How does a nanobody grip a surface that puts acidic side chains next to an aromatic ring and a lysine? Carboxylates are costly to strip of water without a polar partner, while the ring offers nonpolar surface to cover. The target is a DUF669 domain-containing protein from Eubacteriales. All structures and binding effects here are computed, not measured, and may be mistaken.

Target sequence: MDNMKEMRNKVQDGKYDLTLEVAESAYFNTYDDVDTKSGEDLVRNYLRSNSDDACFNDIKINYNKNRHTVRVTAELNYSGNEHKDYSNRGRLM

Starting nanobody: EVQLVESGGGLVQAGGSLRLSCVASGIKFPLKAVAWYRQPPGNERDWVATIGKRTIYYADSVKGRFTVSRDNAKNTLYLQMNSLEPEDTATYYCWDIRRQIWGQGTLVTVSS

A model of the two together, with the target as the first chain:
Amino acid sequence: MDNMKEMRNKVQDGKYDLTLEVAESAYFNTYDDVDTKSGEDLVRNYLRSNSDDACFNDIKINYNKNRHTVRVTAELNYSGNEHKDYSNRGRLM
Amino acid sequence: EVQLVESGGGLVQAGGSLRLSCVASGIKFPLKAVAWYRQPPGNERDWVATIGKRTIYYADSVKGRFTVSRDNAKNTLYLQMNSLEPEDTATYYCWDIRRQIWGQGTLVTVSS
């Protein structure tokens, strides 16, 4: 998805806070409304495109109309898997 | 070339009503995700309302007083403004979210 920014903040070993921020134009080319189901799909597709096997939960989505952005946050968990450190995989938003 | 043209602005007394229109030209398909914004004199543009596919969103300051609707056959978006207050004085713009195009604006002045 064009115009997407990503940020990960390590909370503890195997647990990260993920933030994805997309332009409203890119979001509404793919999704029809701002809801949790669409937020989950966005996170799932982001993880797949990065070959990332994290589990995720606690999806929150916020549409900032004056900034023209949609922001999705999720908690990422890598329990029980062999993983590289995923802190700061993308550029900070 | 796609352009948005707002109309229906003017001078109205407090408590009055106006209906604004936003007509898209240069496109053959209905507007999809669209919004109304307003810019009070000397201030930044501020969000008023958004029409998505199933959900209509309103800013708290206009909820219950303003209504957005559309006529897909005419490729037109409407903003019905009731119980107008002087604080509603602004230039009103429509915004095509997917194309990222602003209209030219229509001035609404609400006198006390």
């Amino acid at each position: 998805m064009d115009n997407m920014k990503e940020m990960r903040n390590k909370v503890q070993d195997g647990k990260y806070d993920l933030t994805l921020e997309v332009a409203e134009s890119a979001y509404f080319n793919t999704y029809d409304d701002v809801d949790t189901k669409s937020g989950e799909d966005l996170v799932r597709n982001y993880l797949r495109s990065n070959s990332d096997d994290a589990c995720f939960n606690d999806i929150k989505i916020n549409y900032n109309k004056n900034r023209h952005t949609v922001r999705v946050t999720a908690e990422l968990n890598y329990s029980g898997n062999e993983h590289k450190d995923y802190s700061n995989r993308g550029r900070l938003m | 070339e796609v352009q948005l043209v707002e109309s229906g602005g003017g001078l109205v007394q407090a408590g009055g009503s106006l209906r604004l229109s936003c007509v898209a030209s240069g496109i053959k398909f209905p507007l999809k995700a669209v919004a109304w914004y307003r810019q009070p004199p000397g201030n930044e543009r501020d969000w008023v309302a958004t029409i998505g596919k199933r959900t209509i969103y309103y800013a708290d300051s206009v909820k219950g007083r303003f209504t957005v609707s559309r006529d897909n056959a005419k490729n037109t978006l409407y903003l019905q403004m009731n119980s107008l207050e002087p604080e509603d004085t602004a230039t009103y713009y429509c915004w095509d979210i997917r194309r990222q195009i602003w209209g030219q604006g229509t001035l609404v002045t609400v006198s006390s």

Numbering is sequential along each chain, with no antibody scheme. At the start, the binder's CDR2 faces target D32 and D33, its CDR3 meets the helix bearing target E24, S25, F28 and N29, and its framework lies against target K65, N66 and H68. Each design is compared with the parent sequence, the best so far.

Let's talk about Y57F. It is predicted to hurt binding. Binder Y57, in CDR2, only grazes target D33 and V34, and without its hydroxyl the complex has no reliable pose. Such light contacts do not explain the loss.

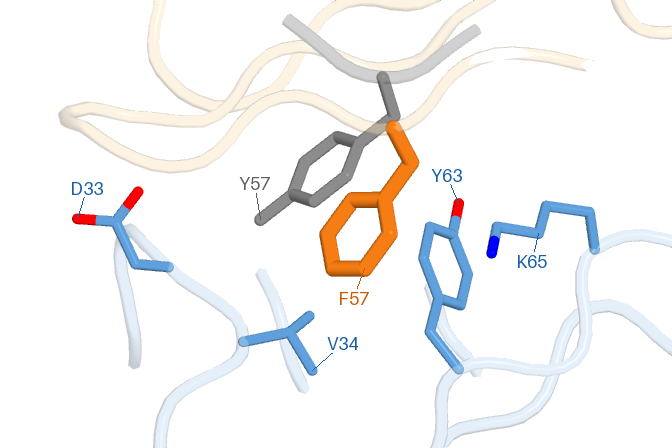
Y57F near target D33, V34, Y63 and K65, with the old side chain gray, the new one orange and target residues blue. Only one of the repeated predictions is pictured each time, with dashes for its possible hydrogen bonds; the discussion ignores those that don't recur across predictions.

The predicted outcome of T55N+I97Y is a loss. In the parent, CDR2's T55 brushes target D33, and CDR3's I97 rests on target E24 and F28. The variant cannot be placed with confidence. Tyrosine may be too bulky there, but neither mutation is isolated.

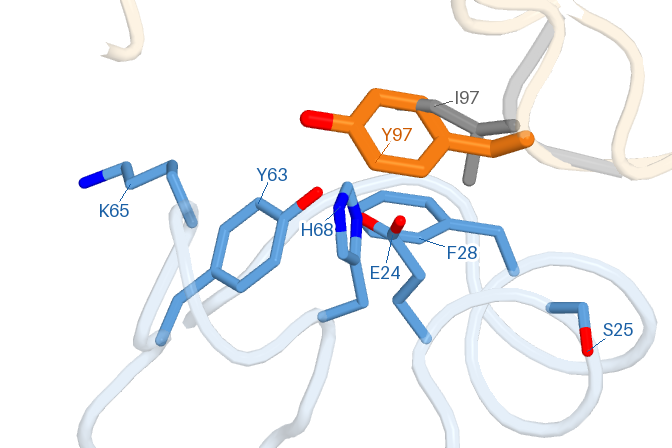
I97Y laid onto the parent's pose, with target E24, S25, F28, Y63, K65 and H68.

The K53R variant is modelled as a weaker binder than the parent. K53, in CDR2, lies against target D32 and forms a salt bridge with it. Arginine keeps the charge, yet no dependable pose emerges, so the cause is unclear.

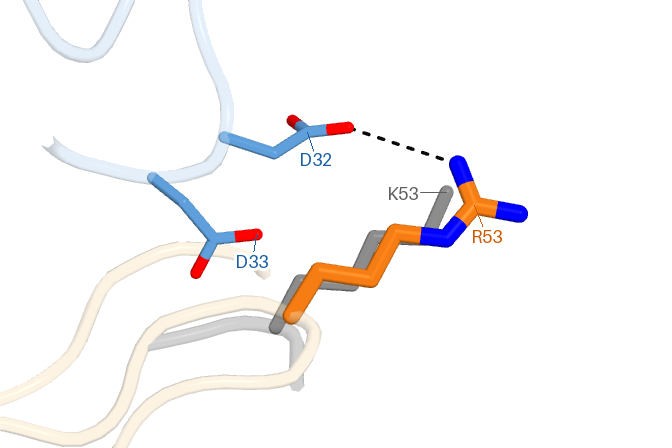
K53R beside target D32 and D33.

R54Y+Q100H makes predicted binding weaker. CDR2's R54 pairs with target D33, and CDR3's Q100 rests on target S25. Tyrosine cannot supply that salt bridge, which may matter, but the pose is uncertain and either mutation could be responsible.

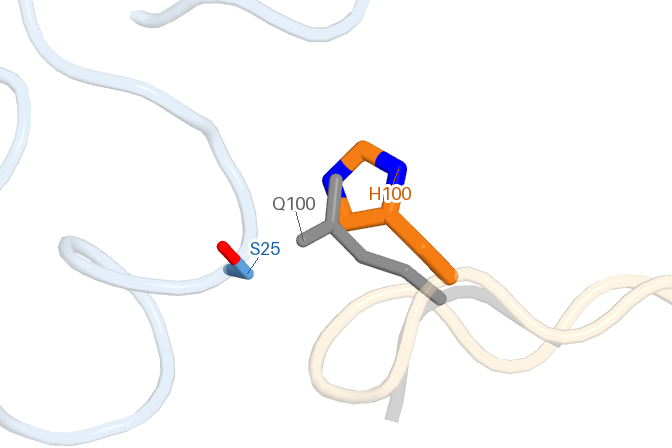
Q100H laid onto the parent's pose, beside target S25.

Consider R98F, which is expected to hurt binding. CDR3's R98 hydrogen-bonds to target N29, something a phenyl ring cannot do. Losing a polar, charged group is a plausible cause, though there is no trustworthy pose to check.

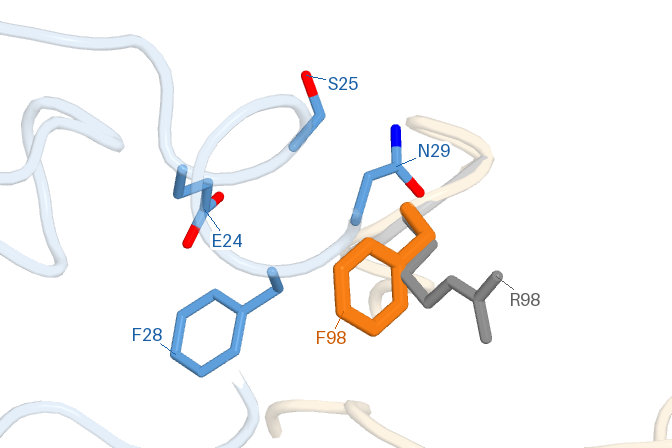
R98F laid onto the parent's pose, with target E24, S25, F28 and N29.

The computed outcome of Q100R is a large improvement. Glutamine and arginine both lie against target S25, so that contact alone does not explain it. A long, positive side chain may suit this acidic target. Q100R is carried forward, and in this new parent the binder's T55 and Y57 engage the target more closely.

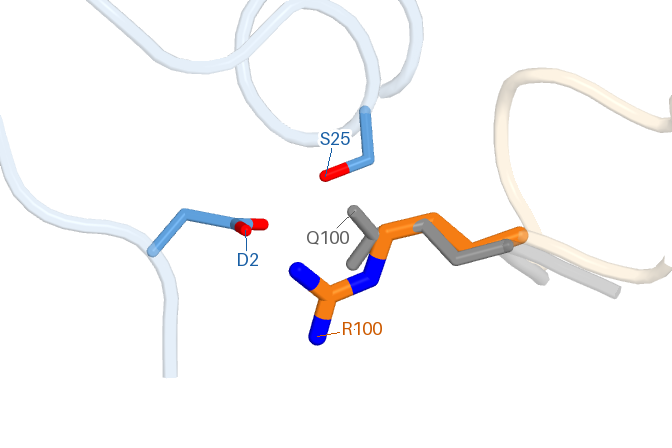
Q100R with target D2 and S25.

The Y57D variant is predicted to bind more strongly than the parent. Binder Y57 now hydrogen-bonds to the backbone of target V34 and leans on target K65. Aspartate trades both contacts for a salt bridge with that lysine. Together with Y57F, this suggests that a polar partner matters more here than a ring. Y57D joins the parent sequence.

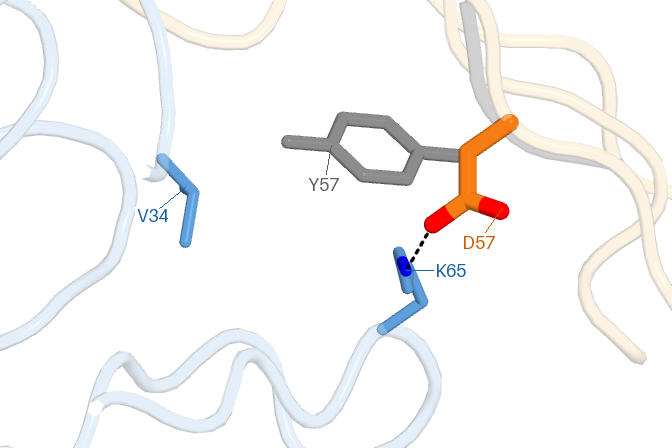
Y57D with target V34 and K65.

K32R leaves modelled binding about the same. At this CDR1 position, either residue forms a salt bridge with target D32. Binder K53 meanwhile loses its own bridge to that aspartate, so the two cations may compete for it. The parent stays.

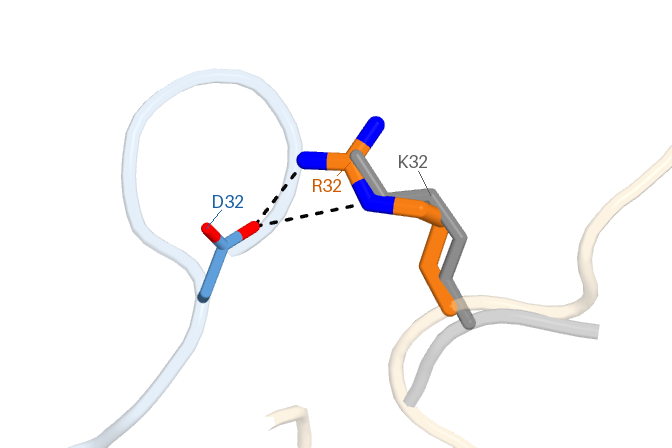
Binder K32R beside target D32.

Take K53R+T55H. It is predicted to hurt binding badly. Binder R53 keeps the packing and salt bridge with target D32 but loses the backbone hydrogen bond to target D33. Binder T55 holds that same D33 through side-chain and backbone hydrogen bonds, whereas histidine merely rests against it. Losing these bonds together may loosen CDR2, though the mutations' shares are unknown.

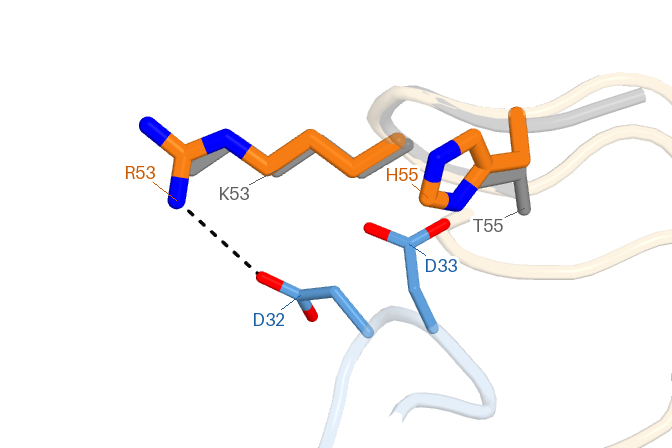
K53R+T55H with target D32 and D33.

The predicted outcome of T55F is essentially no change. Phenylalanine gives up threonine's hydrogen bonds, and binder K53 loses its backbone bond to target D33. However, the ring covers target F28 as well as D33, and binder R54 gains packing on that aspartate. New packing apparently offsets the lost bonds. The parent keeps threonine.

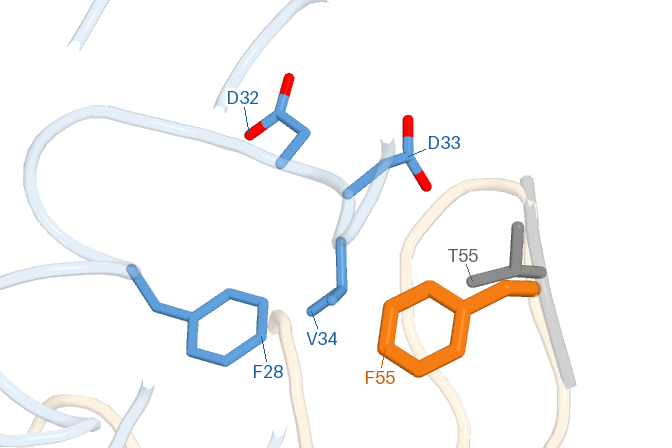
T55F with target F28, D32, D33 and V34.

The G52N+I97R variant is modelled as a much weaker binder. CDR2 position 52 hardly reaches target D32 and D33 with either residue. Binder R97 still lies on target E24 and F28 and adds a hydrogen bond to target Y63, while binder W95 gains one to target H68. But binder A33 leaves target F28, and binder R54 and T55 lose their backbone bonds to target D33. Either larger side chain could be displacing the loops.

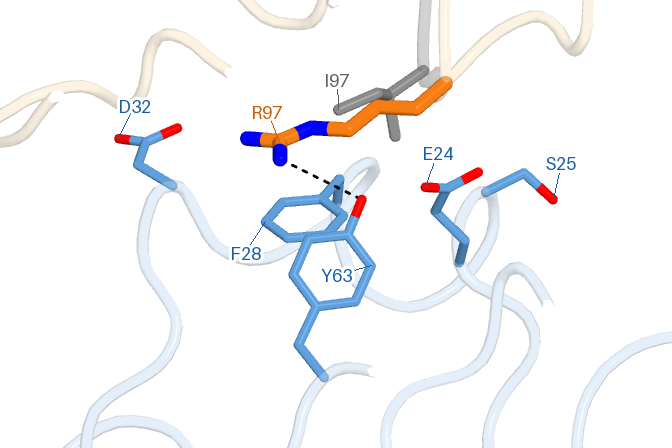
I97R with target E24, S25, F28, D32 and Y63.

I97Y+R98Y makes predicted binding far weaker. In this parent, binder I97 and R98 both lie on target F28, with I97 also touching target E24. The double tyrosine has no reliable pose. Two rings may crowd the helix, consistent with the earlier aromatic mutations at these positions.

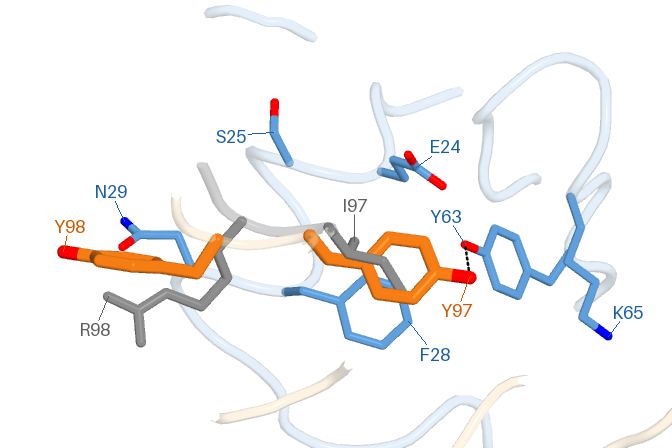
I97Y+R98Y with target E24, S25, F28, N29, Y63 and K65.

Consider K53R+I97T, which leaves expected binding about the same. Binder R53 keeps all of lysine's contacts with target D32 and D33, so arginine can fit here. Threonine, branched and compact like isoleucine, still sits on target E24 and F28. Binder W95 adds packing on target E24 and a hydrogen bond to target H68. Opposing effects could be cancelling, and neither mutation is kept.

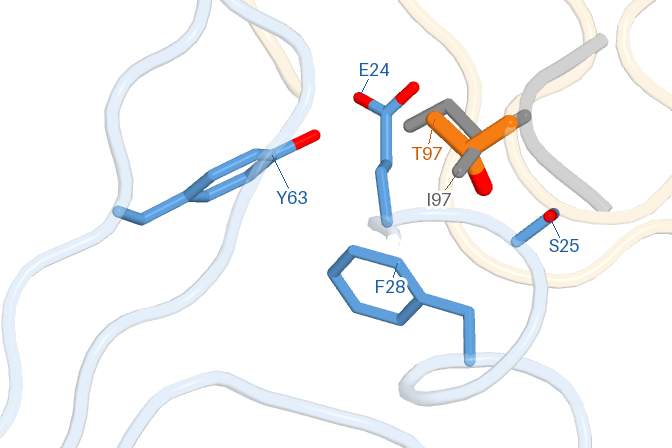
I97T with target E24, S25, F28 and Y63.

The computed outcome of F29G+K32R is an improvement. CDR1 position 29 makes no lasting target contact with either residue. Binder R32 keeps the salt bridge to target D32 and adds a hydrogen bond to the backbone of target F28. Binder K53 exchanges its salt bridge with target D32 for a bond between their backbones. Since K32R alone changed little, glycine may let the loop position the arginine better, though F29G is untested alone. Both are carried forward.

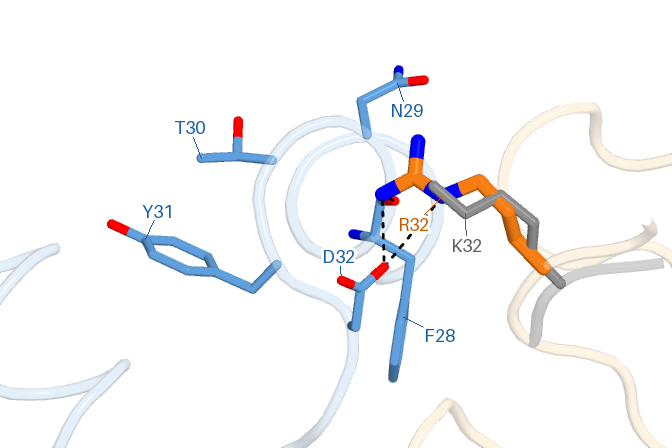
Binder K32R with target F28, N29, T30, Y31 and D32.

The R100N variant is predicted to bind far more weakly than the parent. The short, neutral asparagine loses arginine's contact with target S25. Elsewhere, binder Y37 loses its hold on target K65, and binder R32 shifts its hydrogen bond from the backbone of target F28 to that of target N29. Arginine's reach or charge seems to steady the whole pose.

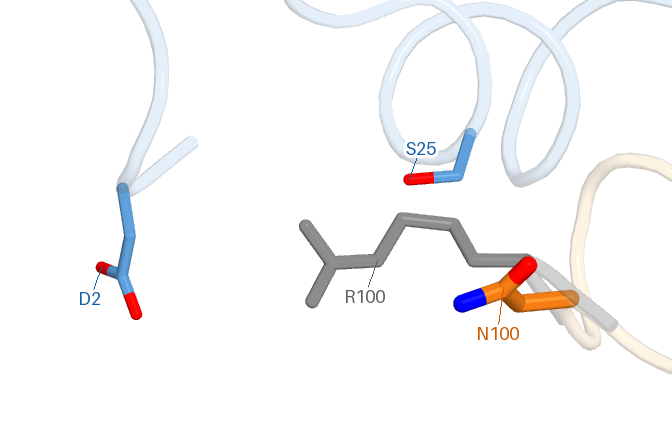
R100N with target D2 and S25.

T55P makes modelled binding much weaker. Proline has no backbone NH or hydroxyl, and it loses threonine's contacts with target D33 without phenylalanine's compensating packing. Binder K53 loses its backbone bonds to target D32 and D33, and binder R32 its bond to target F28. Gains elsewhere, including a restored salt bridge from binder K53 to target D32, fall short. Proline probably distorts CDR2, and the parent stays.

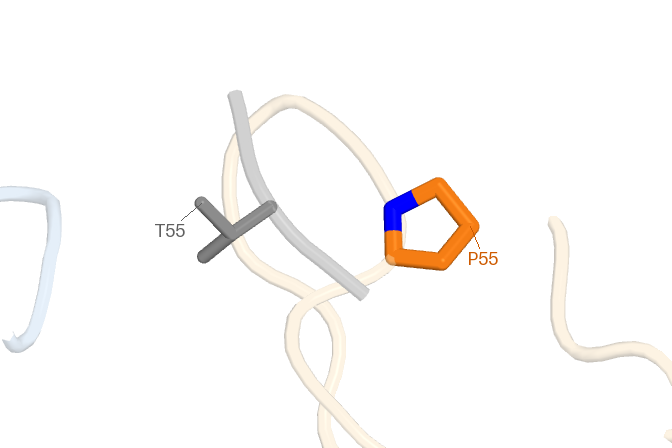
T55P, with the parent binder laid onto the new pose and no target residue close enough to draw.

The best design is F29G+K32R+Y57D+Q100R. It has a confidently modelled interface and is predicted to bind far better than the start.

Final sequence: EVQLVESGGGLVQAGGSLRLSCVASGIKGPLRAVAWYRQPPGNERDWVATIGKRTIDYADSVKGRFTVSRDNAKNTLYLQMNSLEPEDTATYYCWDIRRRIWGQGTLVTVSS

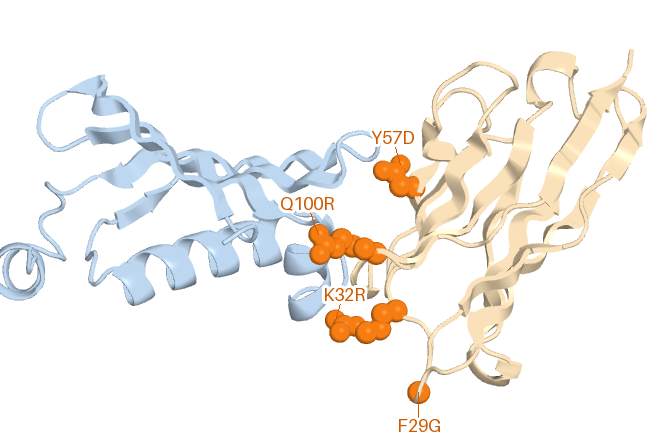
The whole final complex, with the target pale blue, the binder pale orange and side chains that differ from the start as orange spheres.

The predictions favor matching charge locally. The target's D32, D33 and D35 take cations from binder R32, paired with G29, and R54, while binder K53 and T55 hydrogen-bond to that acidic loop. Target K65 prefers an aspartate at binder position 57. Along the target helix, the models favor a compact, branched residue at binder 97, arginine at 98 over target F28, and especially a long, positive arginine at 100 by target S25. Binder A33, Y37, D46, W47, W95 and W102 complete the interface around target E24, F28, K65, N66 and H68, though none is varied here.

The predictions argue against proline at binder 55, phenylalanine at 57 or 98, and asparagine at 100. More tentatively, they disfavor bulky residues at 97 and combinations that break CDR2's backbone bonds without adding enough packing in return.